The starting design was a 65-residue minibinder set against a bacterial nucleic acid-binding protein. All structures and binding outcomes described here came from computational prediction, and none was measured.

Target sequence: MEKTDYTTIQNVILDAGPIIHLEEIDSLYLLTDFERLIIPDAVWREVEYHSPSVFKYRDINFEKANVVFDEDILSVCKLFCLDTGELEAITLCSQYPDSILLTDDASARLVAKTLGIRAHGTIGILLRAIRRKQFTPHETMRKLKEIPLKSTLFIRRSLLHEIIEEVKREYGLI

Starting binder sequence: MTEKEVPMEYSDQKAEIVKELMSRDGVDLNNVSLEELRRYFAQADEILAERNGGKTYEDLIREAQ

Backbone model:
């Protein structure tokens, strides 16, 4: 029985957060495991302003996509005080079936859950890297520990500690 | 007001009304269910229609074309 067939994710819609945060910990190339990396105009501009070197990575092909606004999605996003990039990324998810959303904003993940959109953040990508054999468990733990030192990603220290301890337990590390 | 401006302005007003309704009921964003949200959004649409002289969102879009 073949069990290595994790379904390749075809359409990944990105907010700026994961892009910026993955680059800050030298882990942006993890995104090459996805077939399509789709970002709206507001996210493109935000990344260009904050981290223009992101677009110089030759092996990472970001696609800019046009957003067609939906009043119901706008209203939910505004109720949760999402920024323009998050709002556009969530709207794009409705335009690309079977997409996932990458965002580090807790409110954006909550809105995505409410709308039935699968959403993950930078930490989820680091944990996925173990399962995809892009990182060893030790490499992922090292990147997790680098977050408070190198990245602007906010995460509560207690939550980060719990995540690191779970990696140790799951993979038999001490 | 343009076709693009109507959705943005309407959604701003709708979100504010829902926030007020939730506050009245003591419901916060971390605990609201999808069913409750749908009810609040329906109420907000009714309130906005009354404020707009009976015009729905679709009427406002049509007028902006």

The binder's first helix lay along the target helix running from E71 to F80. Binder M8 touched target L74, and S11 sat against L74, S75 and K78. Both were hydrogen-bonded to K78, M8 through the backbone. Binder D12 formed a salt bridge with K78, and K14 formed salt bridges with E71 and D72. Farther along, binder A15, V18, M22 and the loop residue L29 gathered around target L79. F41, in the second helix, covered target S75 and V76, while binder Y10 and Y57 flanked target E71.

## Trial 1: Y10->F and L34->V

Replacing Y10 and L34 together was predicted to impair binding severely. Binder Y10 had rested against target E71 and L34 had grazed T114, but the variant could not be placed reliably. The lost hydroxyl or the shorter, branched valine could have been responsible.

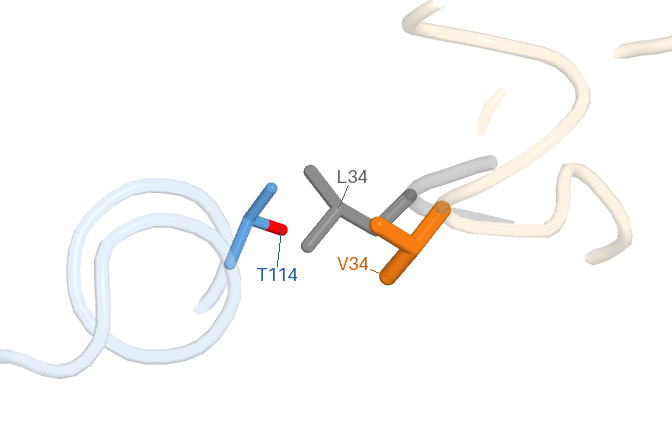
L34->V near target T114, with the variant laid onto the earlier pose; old side chains are gray, new ones orange and target residues blue. The close-ups each come from a single predicted structure, whose polar contacts are dashed; only those that persist from model to model count as bonds in the text.

## Trial 2: M8->V and F41->V

With valine at both positions, predicted binding was much weaker. Binder M8 had contacted target L74 and K78, and F41 had covered S75 and V76. No dependable pose emerged. Valine has less reach than either original residue and is less suited to helices, so either replacement may have been costly.

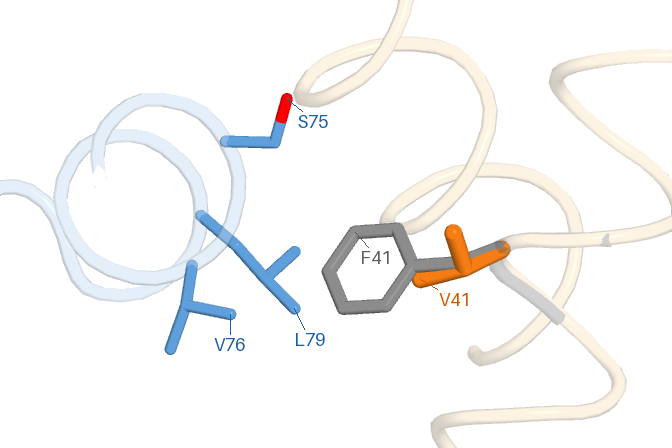
F41->V near target S75, V76 and L79, with the variant laid onto the earlier pose.

## Trial 3: K19->R

K19->R was predicted to improve binding. The binder's lysine had only brushed target L79, whereas arginine hydrogen-bonded to the backbone of K78 and L79. Its guanidinium group probably suited the carbonyl oxygens exposed near the end of the target helix. The variant became the best design so far.

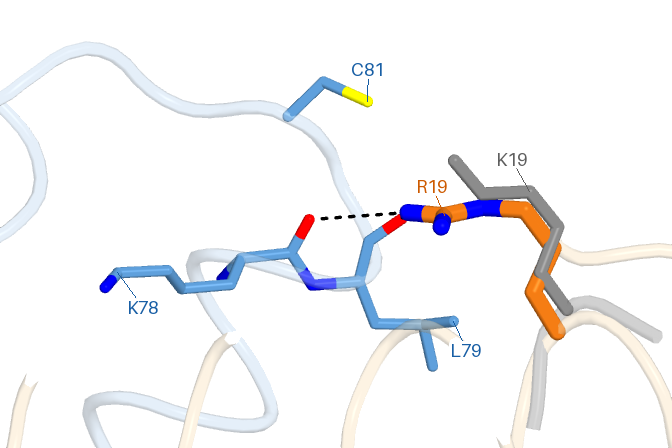
K19->R with target K78, L79 and C81.

## Trial 4: P7->I

Predicted binding was stronger with P7->I, which was kept alongside R19. Binder P7 had made marginal contact with target F69 and L74, while isoleucine settled against E71. A close approach between two negative charges, binder D45 and target E71, also disappeared. The added contact, the relieved repulsion or a more regular helix without proline may have contributed.

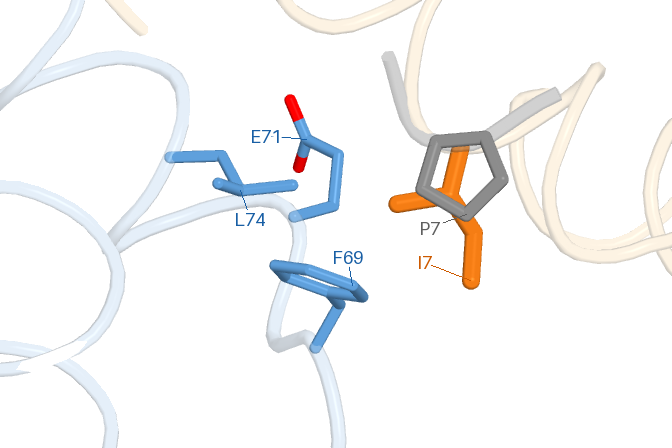
P7->I with target F69, E71 and L74.

## Trial 5: K14->L and F41->M

Relative to the best design so far, this pair was predicted to impair binding greatly. Binder L14 still touched target S75 but could not reproduce lysine's salt bridges to E71 and D72. M41 lay against D72 and V76 instead of S75 and V76. New contacts from binder R19 to L79 and L37 to V76 did not compensate. Losing the charge pairing was a plausible cause, although it was not tested alone.

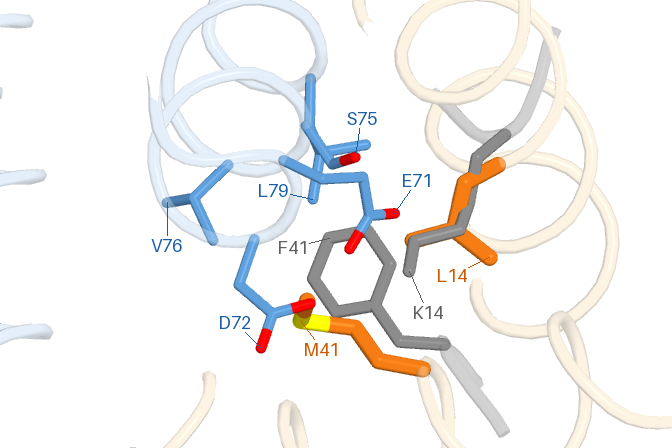
K14->L and F41->M with target E71, D72, S75, V76 and L79.

## Trial 6: D28->E

D28->E left predicted binding essentially unchanged and was not adopted. Neither acid at this binder loop position engaged the target consistently, so the extra methylene presumably had little to act on.

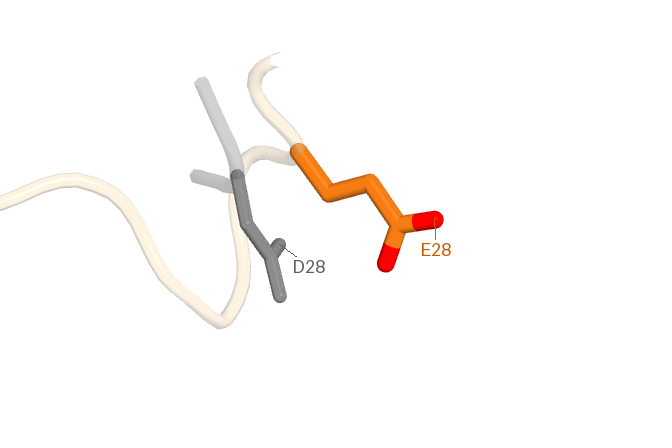
D28->E, with no target residue close enough to be drawn.

## Trial 7: F41->Y and Y57->F

Exchanging these aromatic residues gave far weaker predicted binding. Binder Y41 retained contact with target S75 and V76 and added hydrogen bonds to their backbone, while F57 stayed against E71 as tyrosine had. The contacts did not explain the loss. Burying a hydroxyl at position 41, or removing one at 57, may have carried a cost.

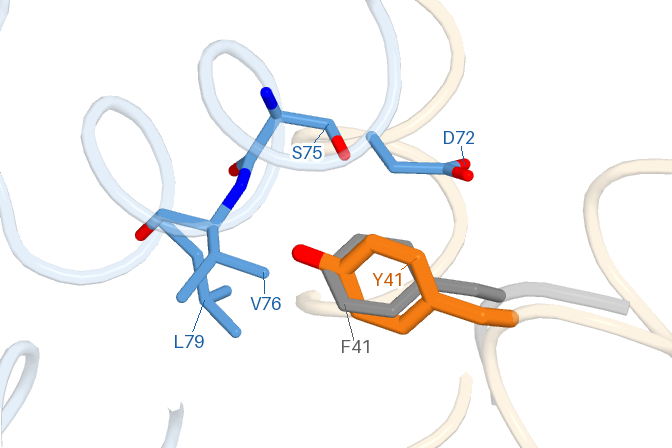
F41->Y with target D72, S75, V76 and L79.

## Trial 8: S11->N

S11->N alone was predicted to impair binding sharply. Binder S11 had fitted against target L74, S75 and K78, with a hydrogen bond to K78. Asparagine kept L74 but bonded to S75 instead. Binder I7 and Y10 lost E71, and M8 lost its backbone bond to K78, although L34 reached L115 and R38 formed a salt bridge with D72. The larger side chain appeared to have shifted a closely fitted helix.

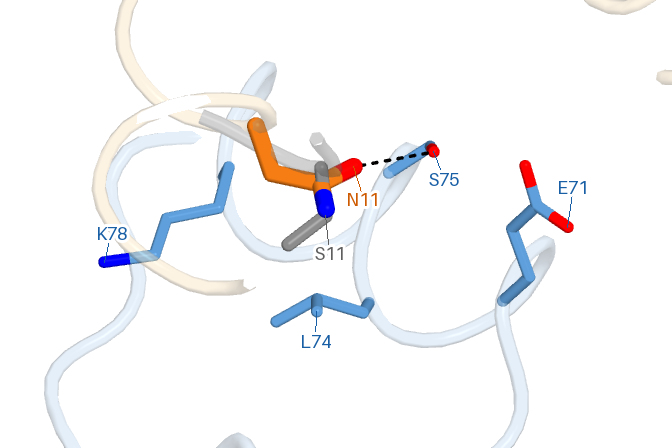
S11->N with target E71, L74, S75 and K78.

## Trial 9: R19->E and L37->I

Predicted binding was much weaker after these two replacements, and the binder took a different pose. Binder E19 had no consistent partner where arginine had bonded to the backbone of target K78 and L79. I37 met F80 and T114, whereas leucine had only skirted L79 and T114. A carboxylate cannot donate hydrogen bonds to carbonyls, which made E19 the likelier cause.

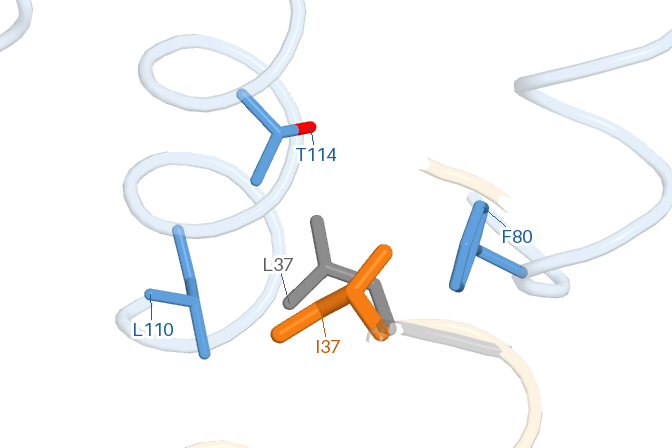
L37->I with target F80, L110 and T114, the old binder laid onto the new pose.

## Trial 10: L29->Y and V32->G

These loop replacements were predicted to impair binding substantially. Binder L29 had spanned target L79 and F80, but tyrosine touched only F80. G32 gave up valine's light contact with F80, and binder D45 again approached target E71. Poorer coverage of the hydrophobic patch or a more flexible loop could have accounted for the result.

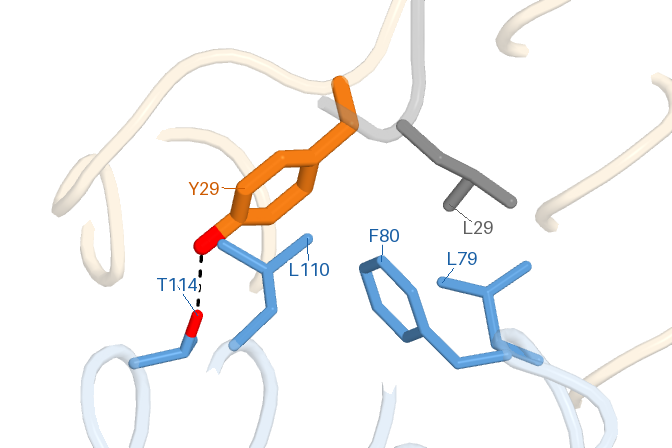
L29->Y with target L79, F80, L110 and T114.

## Trial 11: N30->E

Predicted binding was about the same with N30->E, and asparagine was retained. Both residues merely skimmed target L110, suggesting that this binder position was peripheral enough to tolerate a charge.

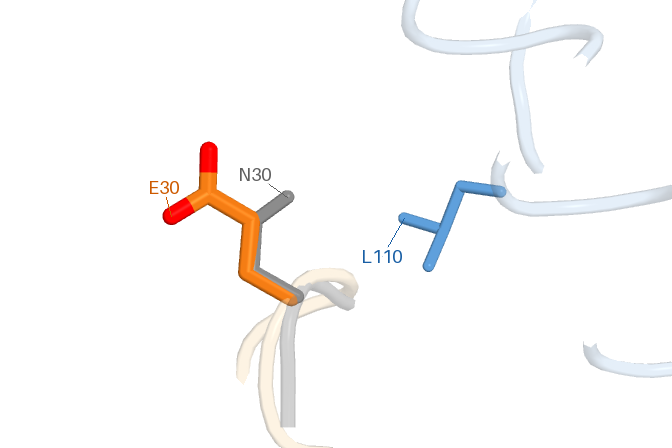
N30->E with target L110.

## Trial 12: M8->Q and Y57->M

This combination made predicted binding far weaker. In the best design so far, binder M8 leaned on target F69. Glutamine lost that contact but preserved the backbone bond to K78, and M57 remained against E71. Binder R19 gained contact with L79, while D45 drew near E71. A polar amide was probably a poor partner for F69, though the loss of the ring at 57 may also have mattered.

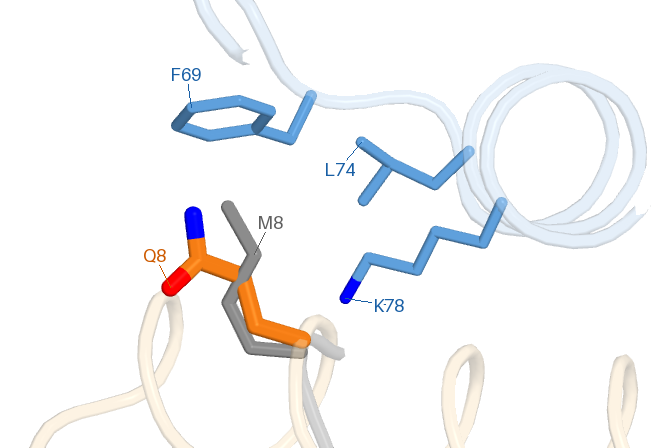
M8->Q with target F69, L74 and K78.

## Trial 13: S11->G and L37->M

Together, S11->G and L37->M were predicted to impair binding heavily. No trustworthy placement was obtained. Glycine removed the binder side chain that had nestled against target L74, S75 and K78, and it tends to destabilize helices. L37 had been only lightly engaged with L79 and T114, but a contribution from methionine could not be excluded.

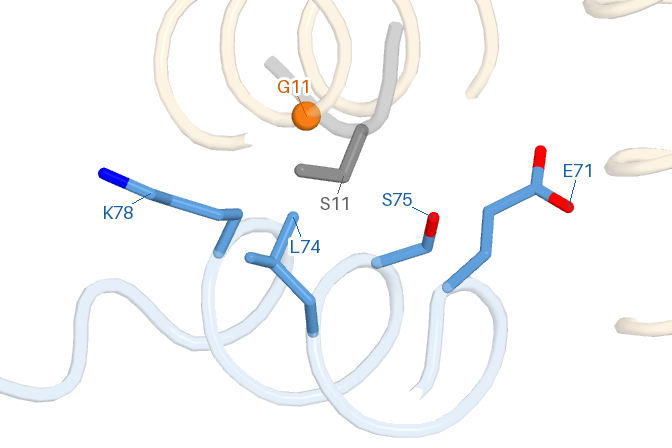
S11->G with target E71, L74, S75 and K78.

## Trial 14: N30->A

N30->A made little difference to predicted binding and was not carried forward. The binder lost its faint contact with target L110, which, as with glutamate here, appeared to matter little.

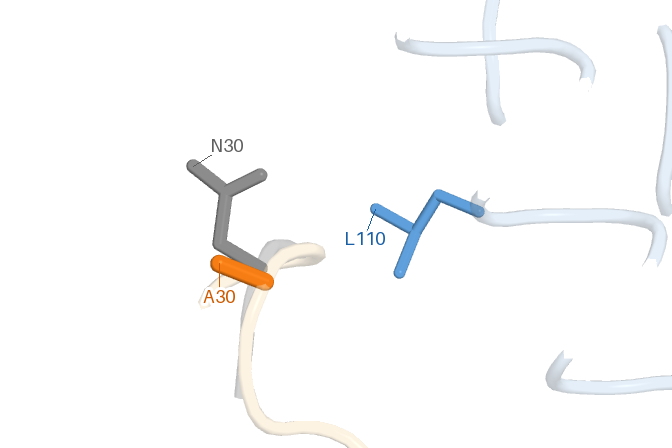
N30->A with target L110.

## Trial 15: A15->L

Predicted binding was markedly weaker with A15->L. Leucine touched target K78 and L79 just as alanine had, but its binder neighbours rearranged. M8 lost its backbone bond to K78, D12 its close contact with K78, and V18 its contact with L79. In exchange, I7 reached F69, and S11 met E71 and formed a backbone bond with S75. The added bulk seemed to have displaced the helix at a spot that needed a small residue.

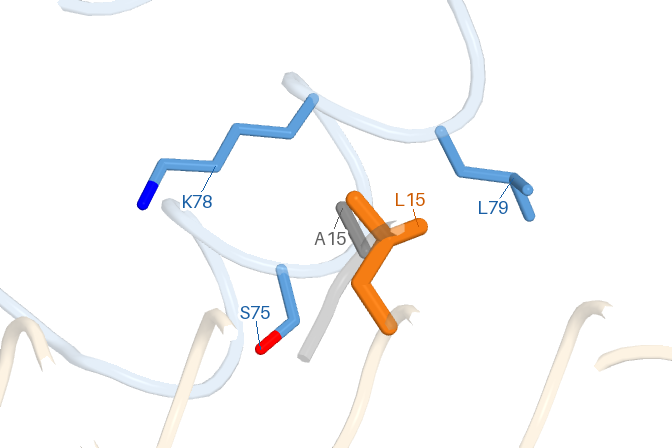
A15->L with target S75, K78 and L79.

## Trial 16: D12->N and L34->F

The pair had no appreciable effect on predicted binding, and neither replacement was kept. Binder N12 stayed against target K78, with a hydrogen bond in place of the salt bridge, while F34 made fuller contact with T114 than leucine had. Both may have been neutral, or a loss may have offset a gain.

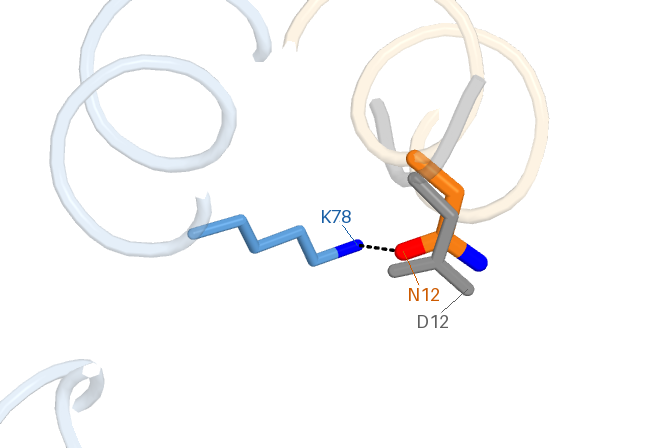
D12->N with target K78.

## Trial 17: K4->L and L37->I

These replacements were predicted to improve binding, and both entered the best design so far. Binder L4 lay against target F69 as lysine had, offering the ring a wholly nonpolar partner. I37 rested on L79 and F80, where leucine had only grazed L79 and T114. Better hydrophobic matching was a reasonable explanation, though the credit could not be divided. The result also suggested that E19 had been the main problem in trial 9.

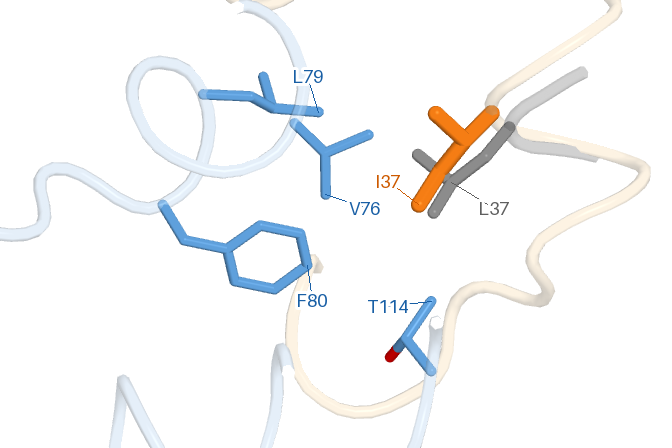
L37->I with target V76, L79, F80 and T114.

## Trial 18: D12->F and L34->F

Predicted binding was weaker with phenylalanine at both positions, so the variant was set aside. Binder F12 lost the salt bridge and scarcely reached target K78, while F34 touched T114 as leucine now did. Binder S11 lost close contact with K78 and I37 with L79, although R19 gained a bond to the L79 backbone. Since F34 had been tolerated alongside N12, the absence of a polar partner for K78 was the likelier cause.

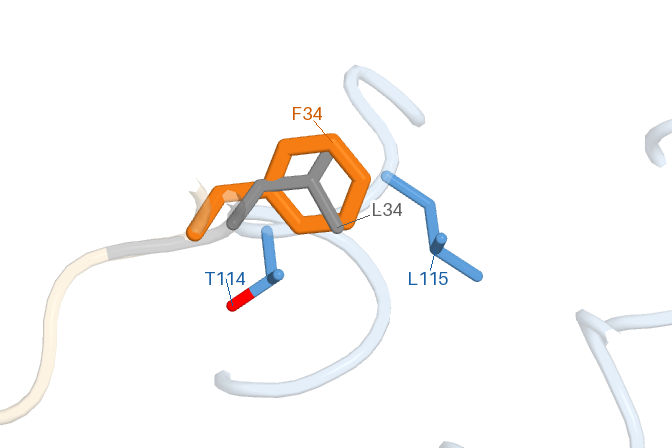
L34->F with target T114 and L115.

## The final design

The best design overall came from trial 17 and carried K4->L, P7->I, K19->R and L37->I. Its interface was modelled with confidence, and its predicted binding was much stronger than that of the starting design.

Final binder sequence: MTELEVIMEYSDQKAEIVRELMSRDGVDLNNVSLEEIRRYFAQADEILAERNGGKTYEDLIREAQ

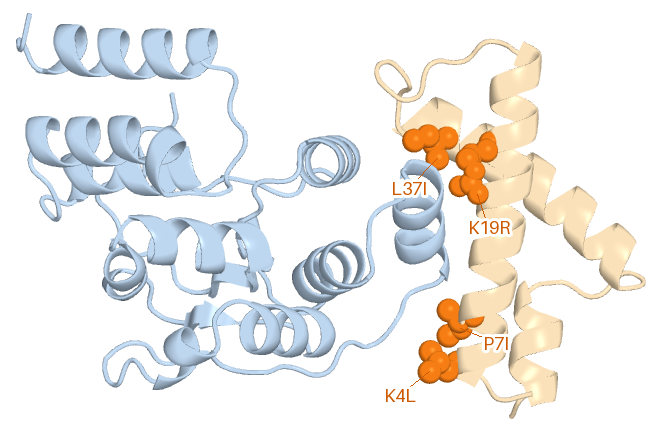
The final complex, with the target pale blue, the binder pale orange and the side chains that differ from the start shown as orange spheres.

The predictions favored a binder helix held close to target E71 through L79, with a small polar serine at position 11 and a small alanine at 15. They favored a positive residue at 14 facing E71 and D72, aspartate or possibly asparagine at 12 for K78, and arginine at 19 for the target backbone. Nonpolar side chains at 4 and 8 suited F69, isoleucine was preferred to proline at 7, and V18, M22, L29 and I37 covered the L79 and F80 patch. F41 over S75 and V76, and Y10 and Y57 beside E71, were best retained, although each was replaced only in combination. Loop positions 28 and 30 tolerated the replacements tried.

The clearest thing to avoid was added bulk at 11 or 15. Paired trials also argued against glycine at 11, an acid at 19, nonpolar residues at 12 or 14, and changes that uncovered the target's hydrophobic side chains.